How does a helical binder grip a surface made mostly of β-strands and loops? Such a surface offers side chains to cover, which calls for a close fit, and backbone groups to hydrogen-bond with, which calls for partners that can compete with water. The target here is a DUF11 domain-containing protein from Actinomadura macrotermitis.

Target sequence: MKGIVTAAGAAVIALGAAPPAWAEGTGKVEFVYSMPKVSAAGDTVTWTWTLRNTGTRDLDRVTLEHRLTPRLRVTSVSARCKPAKASVRCEYGAVRVGGRRTGFLVAALPPSGAGDVRINGRATWEQAPPAAAPRPRRTP

The starting design, an 87-residue minibinder: GRKRRYLDRLKDERFMRLIRRPILAYARRKARERGLEGEEAEREIRRIYAQKAAAVVLFFALNEEAGYDEEEFERSRASFYRRNFAA

In silico complex, binder last:
């Protein structure tokens, strides 16, 4: 079972309501970007992000893919991230329930400097097999 | 206050020599590629050096904020170096 969530350079997103009792736990991901930060010299822009497993099931093969519009040269990425031609791909592996991953990227701005720059991200994952009896809906 | 894991390394002169040398070499190379000489070259070298030094500070600050362990930090630093100074 595979999940997908997207985010677009702005904070969001809601967790859904607690899963219904007939669901055997669900993988849910909350994924949020910081506001972009432009360097003092105006020559780079930085985003940071937080990904969190907000569901009731461990996740495997958690992956983020980030795309910049317009395309910019990526000059720095956090661990587990690799820049490619059109995107930055980050592979986080397993993320347990309540687990959190953070990251960043820095991109060069063109000399003109003044255009709109946006980032869009897409998280994908696989649910881990069920491990134990479901926990009560309310935590302690 | 509190000791900062990565940012405090920027205070260590031996560590900073290892970082400053590639930055300066890169800046000098770029000024030379543009055919700059004299004061024009010096200004361009200072500009590029400041830009890249700021990039190093930012990289360390971002890793500090993210809380990466040493192994992850070192892998990320190798990529950062390649992308910013070795080309």
């Amino acid at each position: 079972m595979k999940g997908i969530v997207t985010a677009a350079g702005a904070a969001v997103i809601a967790l859904g309501a607690a899963p219904p009792a007939w669901a055997e736990g669900t993988g849910k991901v909350e994924f949020v970007y910081s506001m972009p930060k432009v360097s003092a010299a105006g020559d780079t822009v930085t985003w940071t992000w937080t990904l969190r497993n907000t569901g009731t099931r461990d996740l495997d093969r958690v992956t983020l893919e980030h795309r910049l519009t317009p395309r910019l040269r990526v000059t720095s990425v956090s661990a587990r991230c690799k820049p490619a031609k059109a995107s930055v791909r980050c592979e986080y592996g397993a993320v347990r329930v309540g687990g959190r991953r953070t990251g960043f990227l820095v991109a060069a701005l063109p000399p003109s400097g003044a255009g709109d720059v946006r980032i869009n991200g897409r998280a994908t994952w696989e649910q881990a097999p069920p491990a134990a009896a479901p926990r009560p809906r309310r935590t302690p | 206050g509190r000791k900062r894991r990565y940012l405090d390394r920027l205070k260590d002169e031996r560590f900073m020599r290892l970082i400053r040398r590639p930055i300066l070499a890169y800046a000098r190379r770029k000024a030379r590629e543009r055919g700059l000489e004299g004061e024009e070259a010096e200004r361009e070298i200072r500009r590029i050096y400041a830009q890249k030094a700021a990039a190093v500070v930012l990289f360390f600050a971002l890793n500090e904020e993210a809380g990466y362990d040493e192994e992850e930090f070192e892998r990320s630093r190798a990529s950062f170096y390649r992308r910013n100074f070795a080309a």

Every structure and binding outcome here is a prediction from modelling, not a measurement.

At the outset, the binder's third helix lays Leu58, Phe59, Leu62 and Asn63 across a patch formed by target Thr46, Phe104 and Val106. Binder Tyr68 sits in the following loop, and the fourth helix runs along the target from Thr75 to Pro83. This design is the first running best.

Trial 1 combines R29Q, F59Y and S76E, and the variant is predicted to bind far less strongly than the running best. Binder Arg29, in the second helix, has no lasting contact to lose. Phe59, however, rests against target Phe104, and binder Ser76 hydrogen-bonds to the backbone of target Val77. An added hydroxyl or a bulkier, charged side chain could disturb these contacts, but the variant cannot be placed reliably on the target, and no single cause emerges.

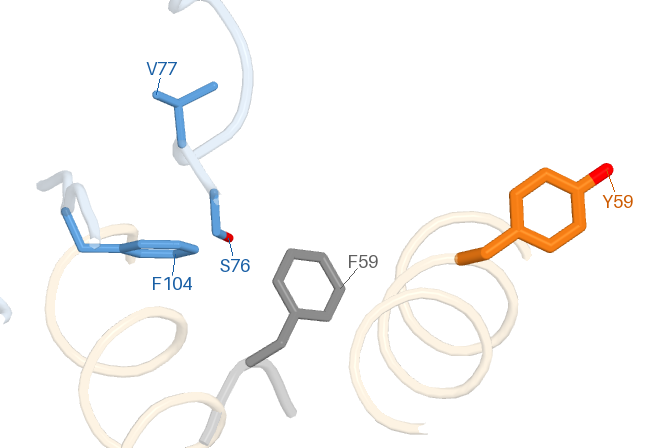
F59Y overlaid on the earlier pose near target Ser76, Val77 and Phe104, with the old side chain gray, the new one orange and target residues blue. Dashes in these pictures mark polar contacts in a single prediction; the description keeps to bonds found in a majority of the models.

In trial 2, A66S and E72K together sharply decrease the predicted affinity. Binder Ala66 only grazes target Thr102, while Glu72 lies against target Ala79. The variant has no dependable pose. Reversing the charge near target Arg80 is a plausible cause, though the serine may contribute.

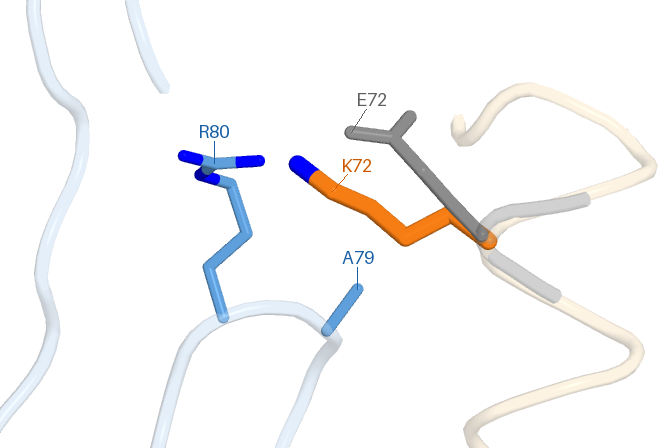
E72K overlaid on the earlier pose, beside target Ala79 and Arg80.

Trial 3 brings A66V, S76A and F80Y, whose computed effect on binding is strongly detrimental. Alanine removes the hydroxyl of binder Ser76, tyrosine adds one where binder Phe80 meets target Ser76, and valine puts a β-branched residue, less suited to helices, at position 66. With the binding geometry unresolved, these effects cannot be separated.

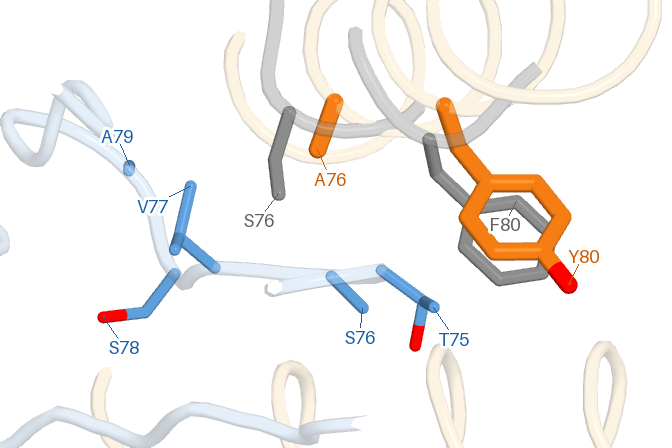
F80Y and S76A overlaid on the earlier pose, along target Thr75 to Ala79.

If we introduce Q51L and F59L in trial 4, we see much looser predicted binding. Leucine cannot make the hydrogen bond that binder Gln51 forms with target Asp43, and at position 59 it offers target Phe104 no aromatic face. Either loss might matter, and the model settles on no clear arrangement.

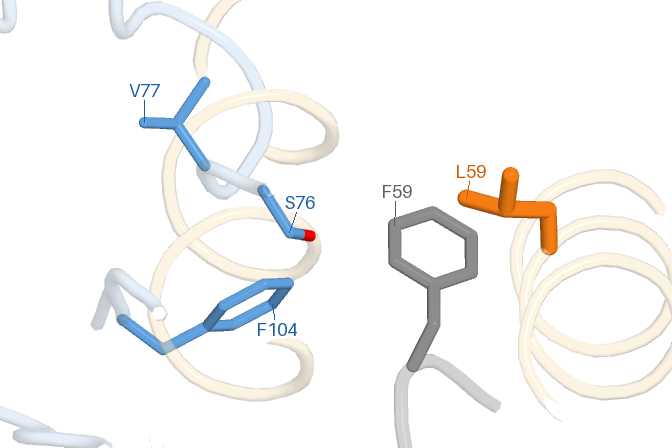
F59L overlaid on the earlier pose, near target Ser76, Val77 and Phe104.

Under N63Q and F80L in trial 5, modelled binding is far worse. Binder Asn63 leans on target Phe104, and Phe80 on target Ser76. Both substitutions preserve chemical character while changing shape, so fit may be the issue, although no trustworthy pose is available to show it.

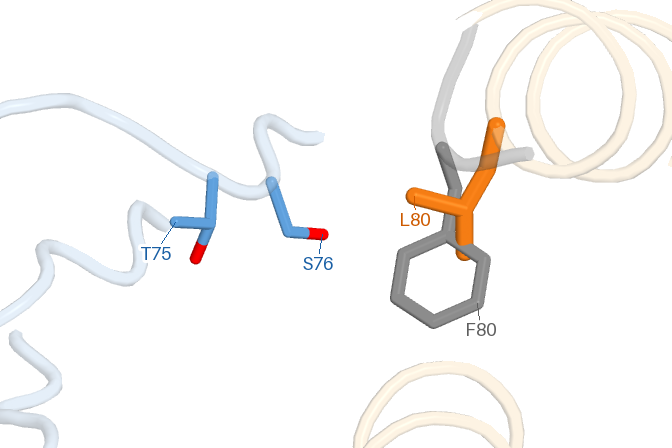
F80L overlaid on the earlier pose, beside target Thr75 and Ser76.

Trial 6 tests N84D alone, and the variant is expected to bind much less strongly than the running best. Binder Asn84, in the fourth helix, hydrogen-bonds to the backbone of target Thr75. Aspartate is almost the same size, but it is charged and its side chain cannot donate a hydrogen bond. The variant's placement is uncertain, yet a reasonable inference is that the amide serves a backbone carbonyl that a carboxylate would repel.

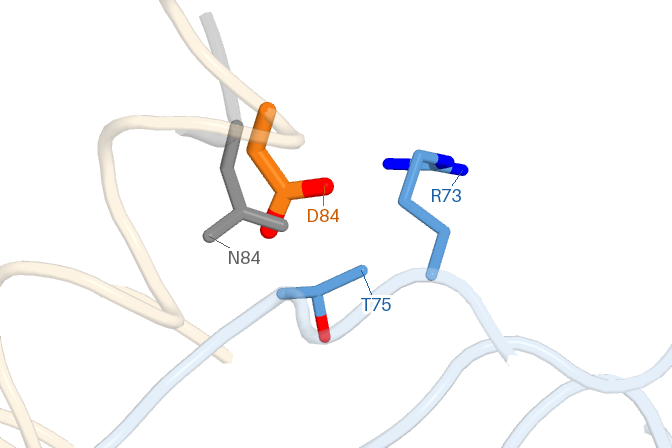
N84D overlaid on the earlier pose, near target Arg73 and Thr75.

In trial 7, the single substitution L58H greatly lowers the computed affinity. Binder Leu58 nestles against target Val106, a pairing of aliphatic side chains that shields both from water. With histidine, no reliable pose is found. Its flat, polar ring probably suits this spot poorly in both shape and chemistry.

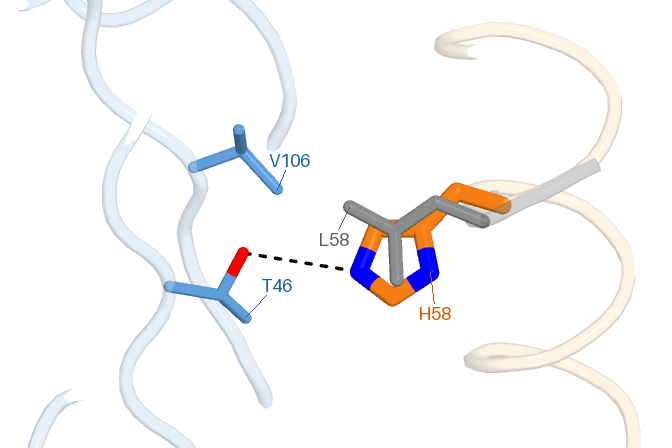
L58H with target Thr46 and Val106.

Trial 8 makes Q51E, Y68E and S76E, and the predicted effect is detrimental. Binder position 51 now brings an acid toward target Asp43. Position 68 gives up the tyrosine that lies over target Ser78 and Ala79 and hydrogen-bonds to the Thr102 backbone, while position 76 loses its compact serine. Any of these could hurt, and the pose is too uncertain to say which does.

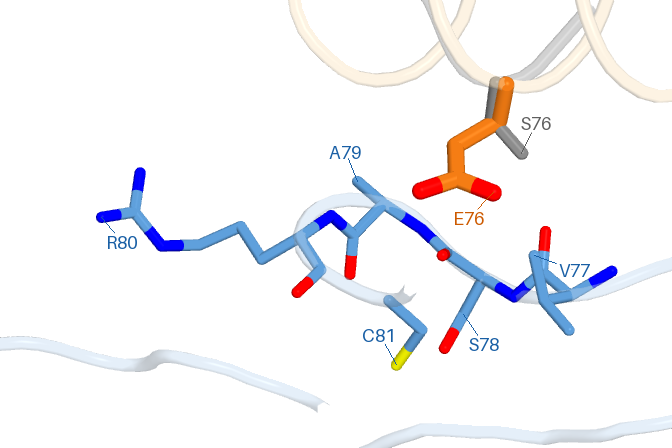
S76E overlaid on the earlier pose, along target Val77 to Cys81.

With P22K, R75K and R83L in trial 9, the model shows much tighter binding. Binder Arg83 contacts target Pro83, whereas leucine reaches both Pro83 and Thr75, plausibly because a nonpolar side chain suits the proline ring and threonine methyl. Binder Lys75 newly brushes target Ala79. Position 22 stays off the interface, though replacing proline could steady the second helix. Binder Tyr68 also gains hydrogen bonds to target Thr102 and the Gly103 backbone, and a contact with Phe104. The credit belongs to the set, and all three substitutions enter the running best.

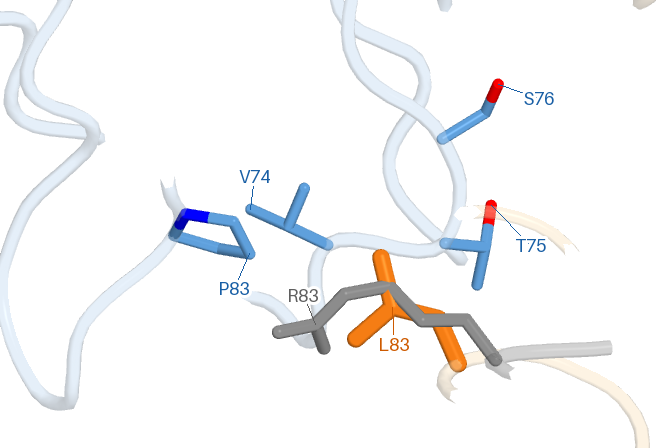
R83L with target Val74, Thr75, Ser76 and Pro83.

Under K75E in trial 10, predicted binding is better. Where the binder's lysine only skims target Ala79, glutamate settles against it and hydrogen-bonds to the backbone of target Arg80. A carboxylate can accept a bond from a backbone NH, which neither lysine nor the original arginine side chain can do, and the nearby positive charge may help. This gain belongs to one substitution, and Glu75 is carried forward.

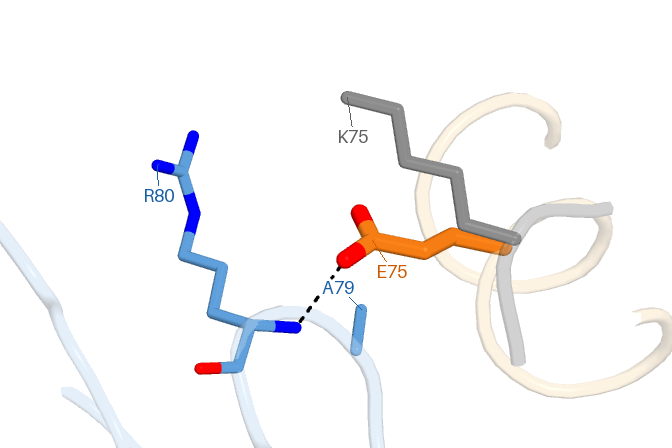
K75E with target Ala79 and Arg80.

Trial 11 pairs A66L with A78R, and the variant is predicted to bind more strongly than the running best. Binder Leu66 reaches target Phe104, replacing alanine's marginal contact with Thr102, while position 78 makes no sustained contact before or after. Added nonpolar cover for Phe104 is the likelier explanation, though it is not isolated. The gain comes even as binder Gln51 and Ser76 lose their hydrogen bonds to target Asp43 and Val77. Both substitutions are kept.

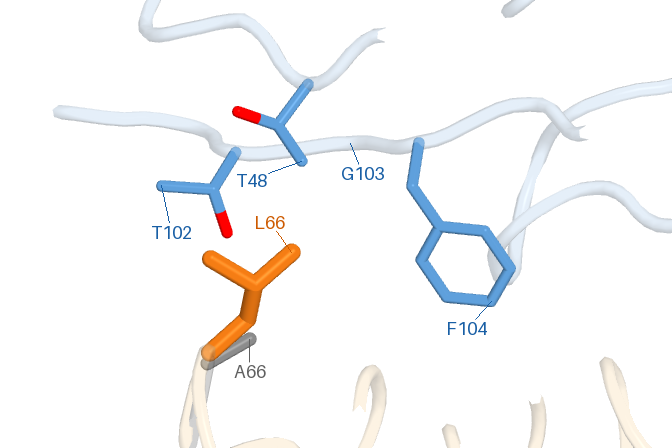
A66L with target Thr48, Thr102, Gly103 and Phe104.

In trial 12, L58A, F80Y and L83I together cut the modelled affinity heavily. Binder Ala58 no longer reaches target Val106. Tyr80 meets target Ser76 more fully than phenylalanine does, Ile83 retains target Thr75 and Pro83, and binder Tyr68 loses a hydrogen bond to Thr102. Uncovering Val106 is the leading suspect, in keeping with L58H, but the other substitutions may share the cost.

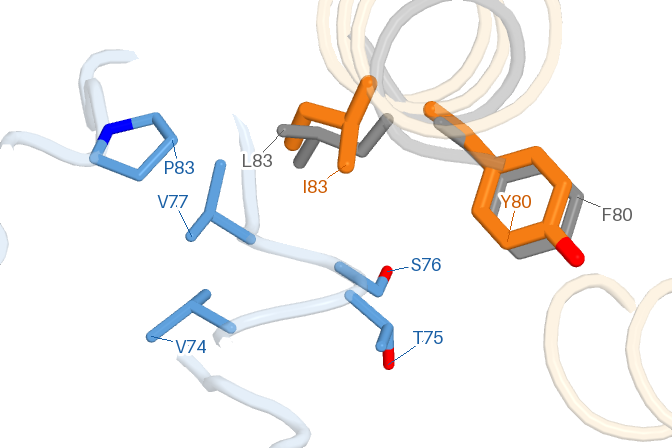
L83I and F80Y with target Val74 to Val77 and Pro83.

Trial 13 introduces Q51I and Y68F, and the computed effect on binding is about neutral. Binder position 51 only grazes target Asp43 with either residue. Phe68 keeps the contacts with target Ser78 and Phe104 but loses the hydrogen bonds to Thr102 and Gly103. Unless the two substitutions offset each other, the ring appears to matter more than those bonds. The running best retains Gln51 and Tyr68.

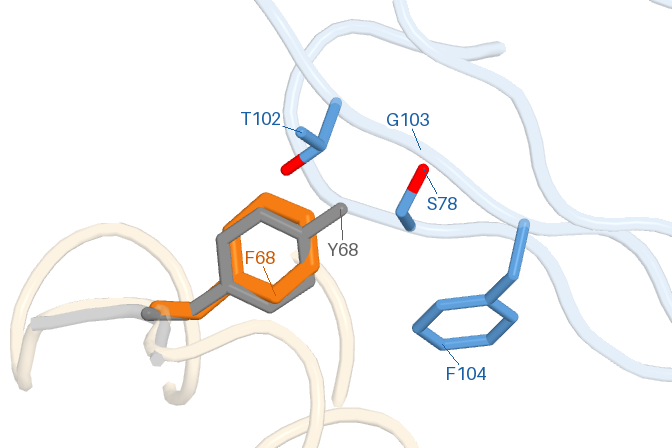
Y68F with target Ser78, Thr102, Gly103 and Phe104.

If we make Y68E, E75R and S76E in trial 14, predicted binding becomes far looser. The binder loses the ring at position 68, the acceptor facing the target Arg80 backbone, and the small serine now resting on target Ser78. No credible pose remains. Undoing the gain from Glu75 probably contributes, but the two new glutamates, also present in trial 8, may do so too.

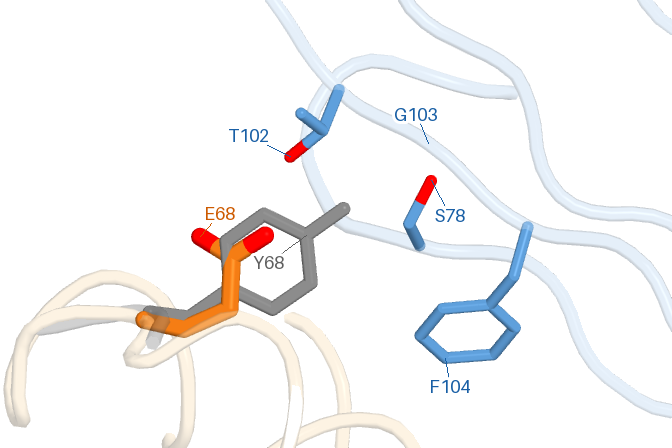
Y68E overlaid on the earlier pose, near target Ser78, Thr102, Gly103 and Phe104.

Under Q51H and L66D in trial 15, expected binding is much worse, and the binder adopts a different pose. Binder His51 hydrogen-bonds to target Asp43 and touches Thr44. Asp66 leaves target Phe104 for Arg101 and Thr102, hydrogen-bonding to the latter. These polar contacts apparently fail to repay the loss of leucine's cover and the earlier pose, perhaps because water competes for the same groups.

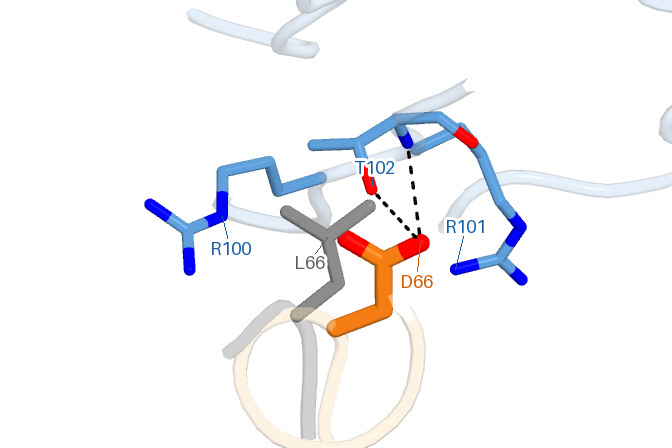
L66D with the old binder overlaid on the new pose, beside target Arg100, Arg101 and Thr102.

Trial 16 combines S76T, F80I and L83M, and the variant is predicted to bind far less strongly than the running best. Binder Thr76 adds a contact with target Phe104, Met83 extends to target Ser76 and Val77, and Ile80 only skims target Ser76. Meanwhile, binder Asn63 loses Phe104, and Tyr68 loses hydrogen bonds to Thr102 and Gly103. Because Y68F sheds such bonds with little apparent cost, they are unlikely to be the whole explanation. Two new β-branched residues may unsettle the fourth helix, but the contacts leave the cause open.

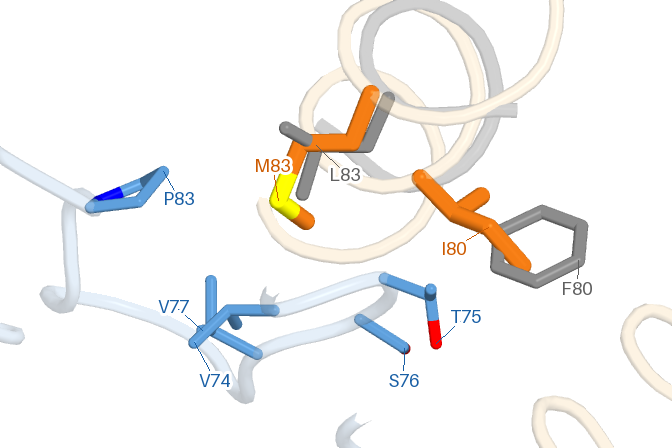
L83M and F80I with target Val74 to Val77 and Pro83.

The best design overall comes from trial 11 and carries P22K, A66L, R75E, A78R and R83L relative to the start. Its interface is modelled with confidence, and its predicted binding is far stronger than the starting design's.

Final sequence: GRKRRYLDRLKDERFMRLIRRKILAYARRKARERGLEGEEAEREIRRIYAQKAAAVVLFFALNEELGYDEEEFEESRRSFYRLNFAA

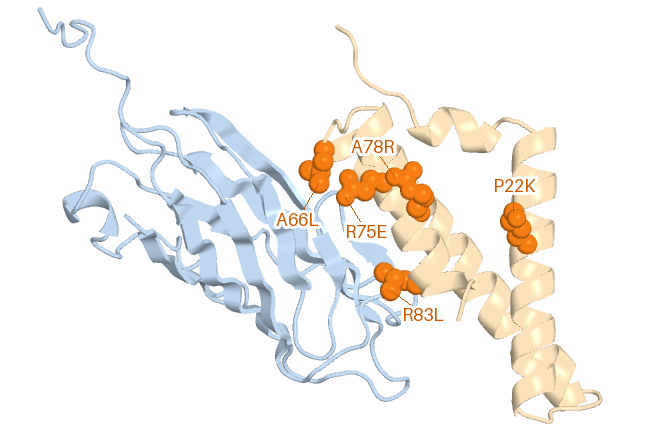
The whole final complex, with the target pale blue, the binder pale orange and side chains that differ from the start as orange spheres.

The predictions favor a binder that covers the target's nonpolar patch. Leucine at position 58 suits target Val106, while binder Phe59, Leu62, Asn63, Leu66 and an aromatic ring at position 68 gather around target Phe104. Along the fourth helix, they favor glutamate at position 75 for the target Arg80 backbone, an amide at 84 for the target Thr75 backbone and, less certainly, leucine at 83 against target Thr75 and Pro83. Binder Glu72, a small Ser76 and Phe80 are worth retaining, although none is changed alone. Position 51 and the Tyr68 hydroxyl appear more forgiving, and binder Lys52 remains close to the like charge of target Arg73, an untested liability.

The clearest things to avoid are histidine at binder position 58 and aspartate at 84. Combined substitutions also argue against shrinking Leu58, placing acids at 66, 68 or 76, and placing positive charges at 72 or 75. In these models, extra hydrogen bonds help when they come with a good fit, and they do not appear to make up for leaving the nonpolar patch exposed.